Substitutions in a minibinder against translation initiation factor IF-3

The target was translation initiation factor IF-3 from Bifidobacterium.

Target sequence: MRIGVIISDEPRINDEIRVSQVRLIGPNGEQVGVIATSVALNLAKEANLDLVEVAPNAKPPVAKLIDYGKFKYNEKIKAREGTVVIRAPRKSRRSASA

Starting binder sequence: SEEEEKQEHITALKIFARIARKSKTNPEGRKMRMALRKVFAKIDEDEREEYLEALEEDEDVTEEDGEFVREAMEEYKEEKRRERRQ

Here is the predicted structure of the unmutated complex.
Amino acid sequence: MRIGVIISDEPRINDEIRVSQVRLIGPNGEQVGVIATSVALNLAKEANLDLVEVAPNAKPPVAKLIDYGKFKYNEKIKAREGTVVIRAPRKSRRSASA
Amino acid sequence: SEEEEKQEHITALKIFARIARKSKTNPEGRKMRMALRKVFAKIDEDEREEYLEALEEDEDVTEEDGEFVREAMEEYKEEKRRERRQ
Repeated sequence: MRIGVIISDEPRINDEIRVSQVRLIGPNGEQVGVIATSVALNLAKEANLDLVEVAPNAKPPVAKLIDYGKFKYNEKIKAREGTVVIRAPRKSRRSASA
Repeated sequence: SEEEEKQEHITALKIFARIARKSKTNPEGRKMRMALRKVFAKIDEDEREEYLEALEEDEDVTEEDGEFVREAMEEYKEEKRRERRQ
């Protein structure tokens, strides 16, 4: 018997990103601009990082160069620390992340 | 094609430099500087000045980004010279 685990809320990473262009940002939110997804993937490979689609509903979607394992761990910690109100402020506490 | 490959290298140089310059003191900035070195290794020594000049003419590249790449390339060249002596 197999247990089907479908994680619908995890971001697309690397080759899972199918759009032709993304708005690329650096690990600390450094704005880079809109570039071809293939270029962003090559940059991620060169930097030994992952390309993570952090805002799929943006036009174009926003992708970040980060260590995905570290990103996923940090998201898990945030979910545990408290009740998160939907519609949290988009830019209010960026300096607290690490 | 050669033009596409050159443009890919120029794009990588400016993007890695922009991120690295703004993140000088953290581990992620270190990764960007190492990524720059990987790009330098792909560019023939005879072509490096041509790439630097193309970067400096690029409208998307600030003077600070261009200087950062040039300094990083000089550091890379010194590191390679030291490795050859050992």

All structures and binding changes came from a model's prediction of each variant's interface, and none was measured.

We begin with a mutant that combined R18N, I19E and N26I. It scored below the starting design, which remained the parent sequence. On the binder's first helix, I19 had rested against target G26, E30 and V32. Glutamate there formed hydrogen bonds with target N28, but it left V32 and brought a negative charge close to target E30, which also lost its hydrogen bond from binder S23. Binder positions 18 and 26 had only grazed the target. Charge repulsion was a plausible cause, although the three substitutions were not separated.

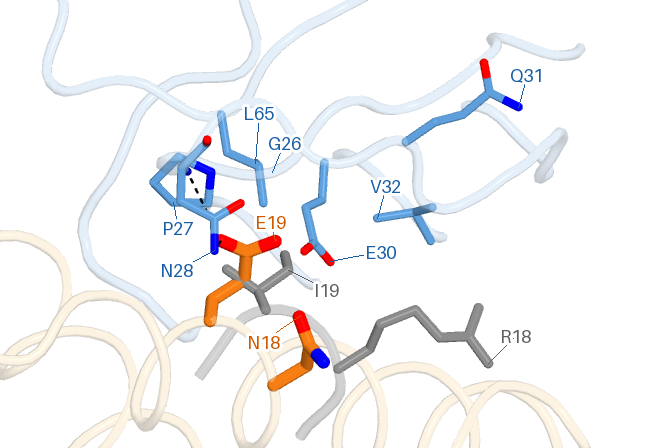
I19E and R18N near target G26, P27, N28, E30 and V32, with old side chains in gray, new ones in orange and target residues in blue. The close-ups each come from a single predicted structure, whose polar contacts are dashed; the text follows the consensus of the predictions, so the two can differ.

The next mutant carried E28V, A35N and K42N, and it was predicted to be very harmful. All three sat on the binder's second helix, where E28 had touched target P27, A35 had lain against target A47, and K42 had formed a salt bridge with target E46. The mutant could not be placed reliably on the target, so a lost salt bridge or crowding at position 35 could only be suspected.

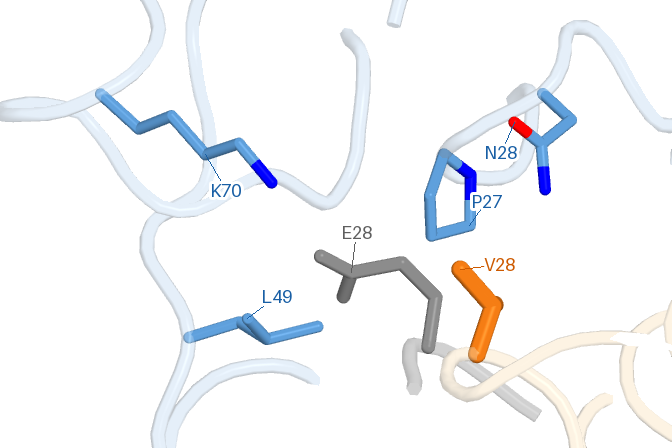
E28V, with the mutant overlaid on the parent's pose, near target P27, N28, L49 and K70.

On its own, E28N was expected to reduce affinity. The shorter, neutral asparagine still touched target P27, but contacts shifted around it. Binder I19 moved from target G26 and V32 toward P27, while binder S23 gained a hydrogen bond to target N28 and binder M32 reached target A47. Perhaps those gains did not repay the nonpolar contact lost at V32.

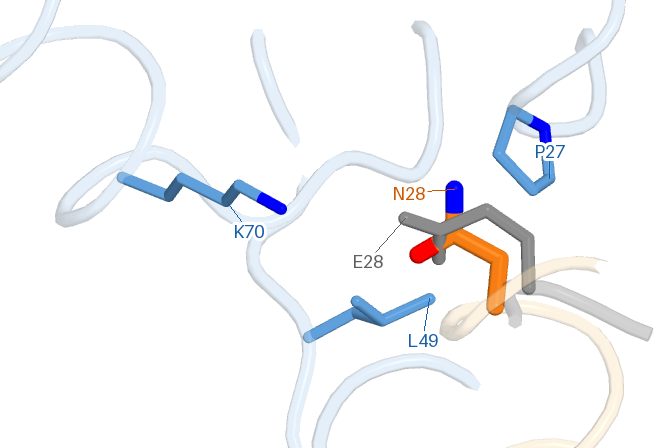
E28N beside target P27, L49 and K70.

A12M, on the first helix, was predicted to be harmless, with no clear benefit. Alanine had scarcely reached target L43, whereas methionine lay across target N42, L43 and E46, and binder E8 gained a hydrogen bond to target N42. The added contacts did not translate into a better prediction, and the parent sequence stayed as it was.

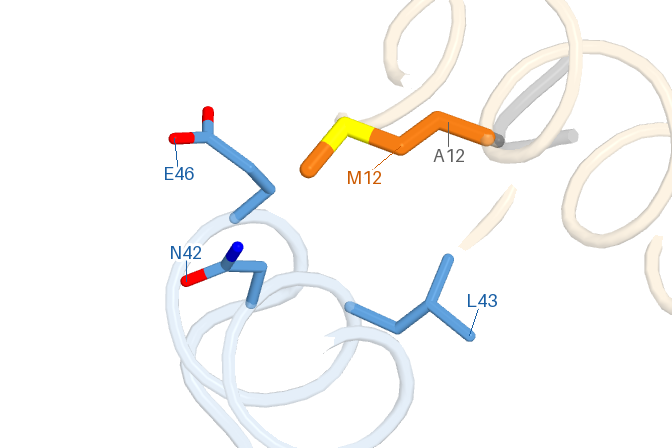
A12M beside target N42, L43 and E46.

Then came R18L, E28Q and K31M, which together scored far below the parent sequence. Binder R18 had brushed target Q31 and V32, binder E28 had met target P27, and binder K31 had leaned on target L49. No dependable arrangement of the complex emerged for this mutant. Removing three charges at once may have upset the electrostatic match, but no single substitution could be blamed.

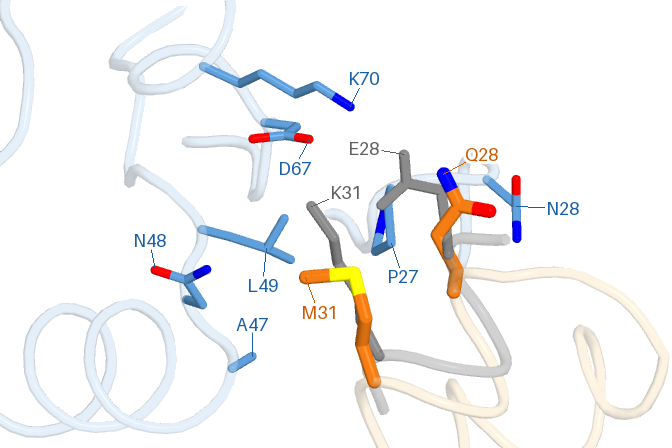
K31M and E28Q with target P27, N28, A47, N48, L49, D67 and K70.

The mutant I15L was predicted to be harmful. From the first helix, isoleucine had contacted target V32, I35 and L43, a hydrophobic patch spanning strand and helix. Leucine kept only V32, and binder I19 slipped off target G26, E30 and V32 onto P27. The two side chains are equal in size, but isoleucine branches nearer the backbone, so this patch appeared to select for shape as well as hydrophobicity.

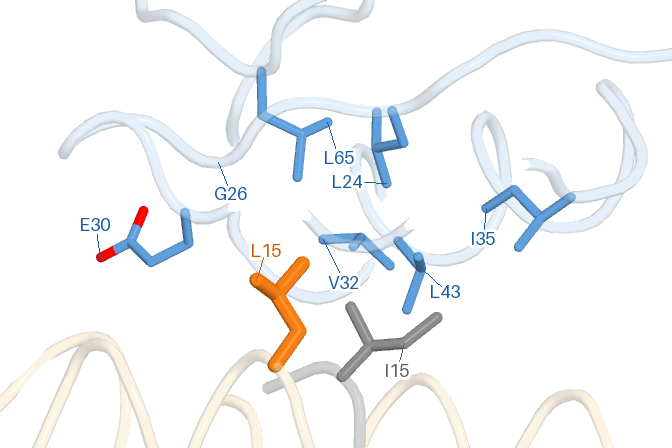
I15L among target L24, V32, I35, L43 and neighboring residues.

With R85N, the design scored about level with the parent sequence. This position lay in the binder's C-terminal tail, where neither side chain made lasting contact with the target. A few contacts shifted elsewhere to little effect, and the substitution was not kept.

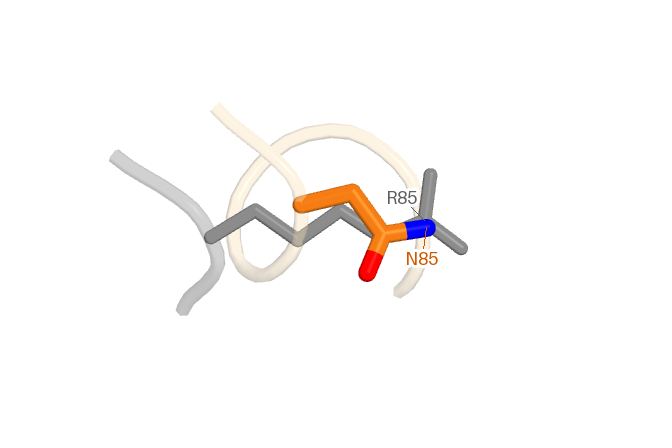
R85N, with no target residue near enough to be drawn.

Combining I15K, F16M and N26L was expected to reduce affinity sharply. Binder I15 had covered the hydrophobic patch, and its neighbor F16 had lain against L43, E46 and A47 on the target helix, while binder N26 had hardly met the target. The mutant's placement was too uncertain to read new contacts. Burying a charged lysine among nonpolar side chains is costly, which made I15K a likely contributor, though it was never tried alone.

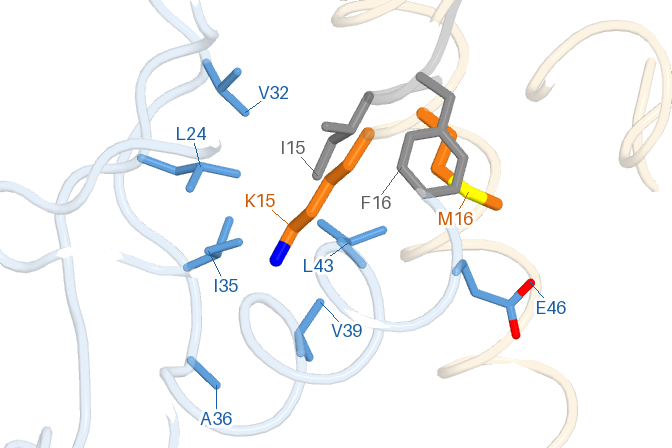
I15K and F16M, with the mutant overlaid on the parent's pose, near target V32, I35, V39, L43 and E46.

Another mutant brought together T11E, A12M and K14R, and it scored above the parent sequence. All three lay on the first helix. Glutamate settled against target V39, which threonine had only skimmed, methionine again covered target N42, L43 and E46, and arginine came just within reach of target V32 and I35. Binder E8 also met target V39, binder I19 added target P27, and binder S23 gained a hydrogen bond to target N28. Since A12M alone had made little difference, the gain presumably needed one or both of the others, possibly acting with the methionine. All three were carried into the new parent sequence.

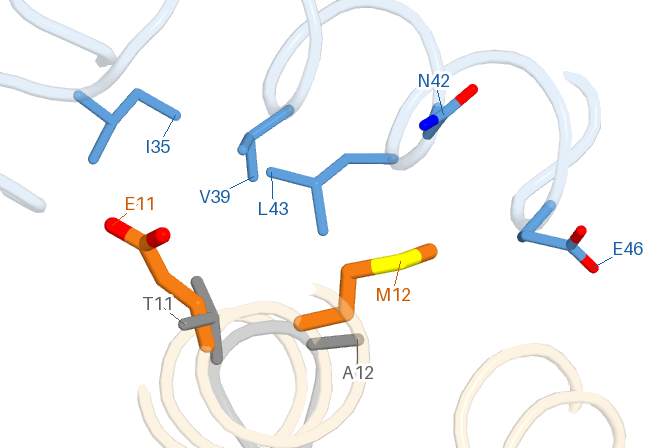
A12M and T11E beside target I35, V39, N42, L43 and E46.

On that background, R18M was predicted to be helpful. In the parent sequence, this first-helix arginine had formed a hydrogen bond to the backbone of target Q31. Methionine gave that up and packed against target V32, alongside binder I15 and I19. An exposed hydrogen bond competes with water, so extending the nonpolar cover over V32 was probably worth more. This mutant became the parent sequence.

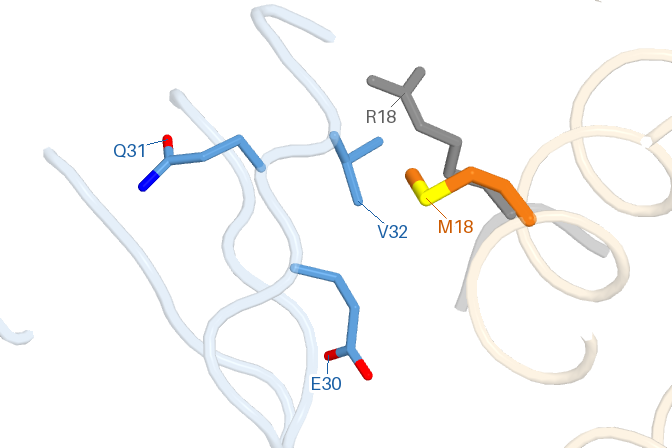
R18M beside target E30, Q31 and V32.

M12F came next and scored far below the parent sequence. Phenylalanine touched the same target residues as methionine, N42, L43 and E46, so the contacts alone did not explain the drop. One possibility was that a rigid ring fitted the surface of the target helix less comfortably than a flexible chain. Methionine was retained.

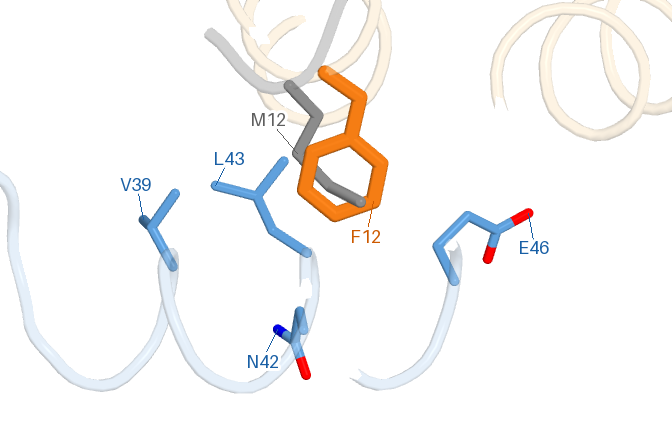
M12F beside target V39, N42, L43 and E46.

On the second helix, A35G was expected to enhance affinity. Alanine had pressed against target E46 and A47, and glycine made only glancing contact with them. Meanwhile, binder K31 gained a hydrogen bond to the backbone of target N48, and binder K38 lost one to the backbone of target E46. Glycine usually costs a helix some stability, but here removing a methyl group may have let the helix sit more favorably against the target. The substitution joined the parent sequence.

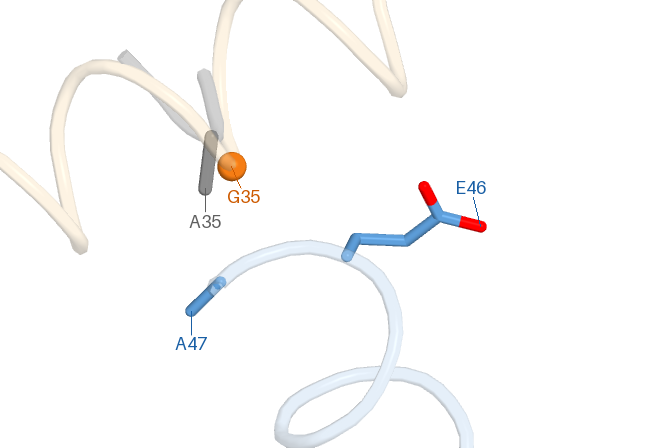
A35G opposite target E46 and A47.

The charge reversal E71R was predicted to be harmless, leaving the design about where it had been. On the binder's fourth helix, neither glutamate nor arginine engaged the target consistently, which probably explained the indifference. It was not carried forward.

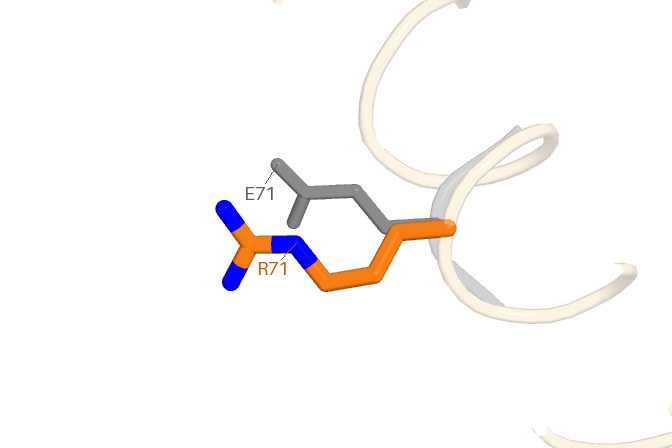
E71R, with no target residue close enough to appear.

T25D scored about the same as the parent sequence and was also set aside. It sat in the loop between the binder's first two helices. Although nearby binder S23 bonded to the target, position 25 held no stable contact as either threonine or aspartate.

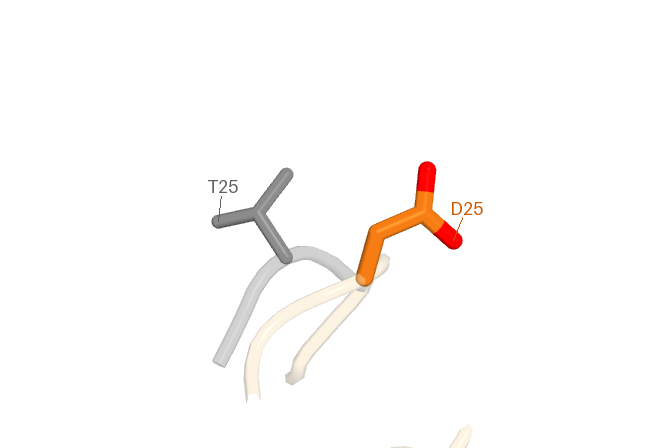
T25D, with no target residue within drawing range.

A mutant with F16L, S23G and E28N was expected to reduce affinity. Leucine at binder position 16 kept target L43 but lost E46 and A47. Glycine at position 23, lacking serine's hydroxyl, lost the hydrogen bonds to target N28 and E30. Asparagine at position 28 still met target P27, and binder M32 picked up target L49. Thinner packing and the missing loop bonds could both have contributed, and the parent sequence stood.

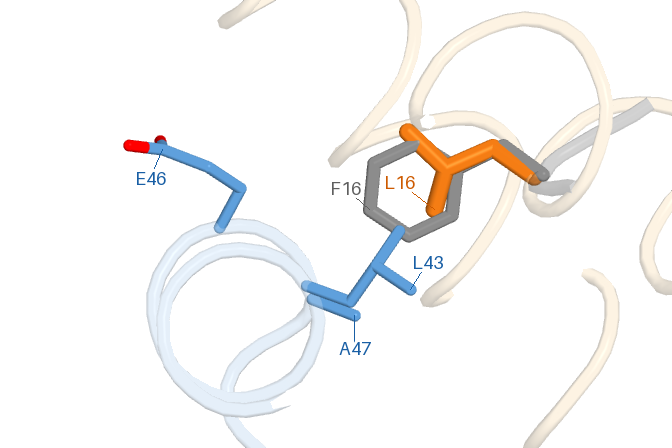
F16L beside target L43, E46 and A47.

When F16L and E28N were combined with P27E, the mutant scored roughly level with the parent sequence. Leucine again reached only target L43. The binder's new E27, on the second helix, formed a salt bridge with target K70 but also approached the negatively charged target D67. Binder N28 formed a hydrogen bond with target N28, and binder M18 reached target E30, although binder S23 lost its bond to that residue. Keeping the serine, adding the salt bridge, or both may have offset the losses. None of these substitutions was adopted.

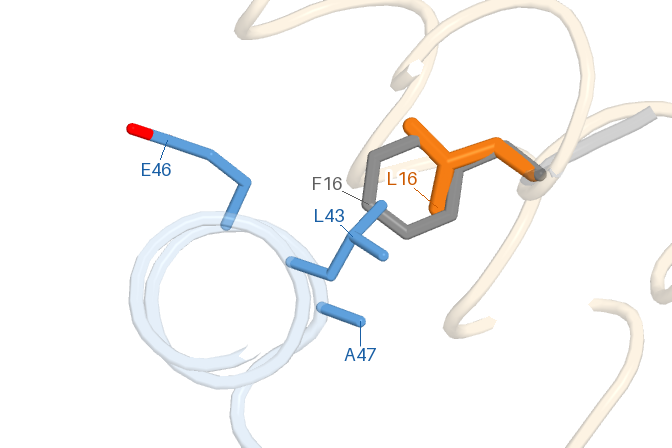
F16L in this mutant, with target L43, E46 and A47.

The substitution M12S was predicted to be harmful. Where methionine had spanned target N42, L43 and E46, the small polar serine only brushed V39 and L43. Lost packing was a reasonable explanation in this background, though alanine had done about as well as methionine in the starting design. Serine's weaker preference for helices may also have mattered.

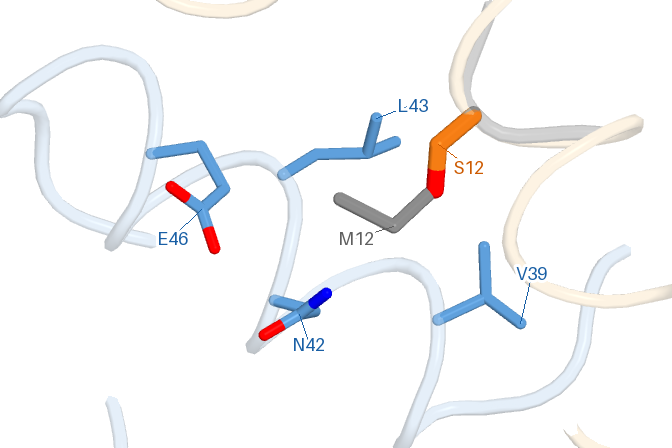
M12S beside target V39, N42, L43 and E46.

The best design overall therefore carried T11E, A12M, K14R, R18M and A35G. It scored far above the starting design, and its interface was predicted with confidence.

Final binder sequence: SEEEEKQEHIEMLRIFAMIARKSKTNPEGRKMRMGLRKVFAKIDEDEREEYLEALEEDEDVTEEDGEFVREAMEEYKEEKRRERRQ

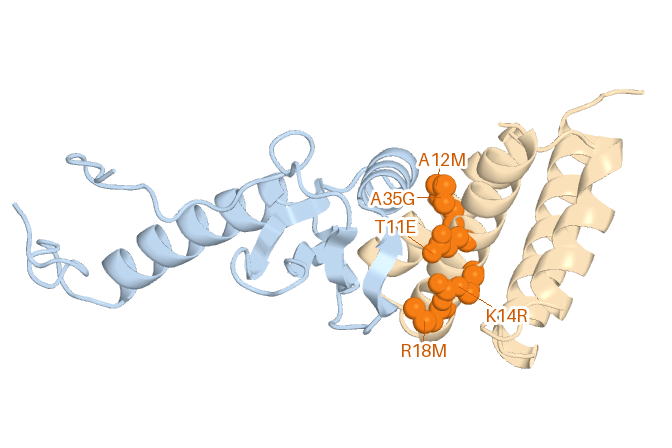
The whole final complex, with the target in pale blue, the binder in pale orange and side chains that differ from the start as orange spheres.

So what did this target want from a binder? The predictions favored a first helix that laid well-fitted nonpolar side chains over target V32, I35 and L43. That meant isoleucine at binder position 15, supported by F16, M18 and I19, although leucine at 16 was tolerated in one combination. Flexible methionine suited position 12 in the company of binder E11 and R14, with binder E8 and E11 resting on target V39.

Around that core, the favored design made polar contacts. Binder S23 formed hydrogen bonds with target N28 and E30, binder K31 reached the backbone of target N48 and paired with target D67, and binder K42 paired with target E46. Binder E28 lay against target P27, and glycine was preferred to alanine at binder position 35. The serine and these lysines were only changed alongside other residues, so their individual worth remained an inference.

The predictions argued against leucine at binder position 15, phenylalanine or serine at 12, and asparagine alone at 28. They also disfavored combinations that put a charge at position 15 or 19, or removed K31 or K42. Single substitutions away from the interface, at binder positions 25, 71 and 85, offered no predicted gain.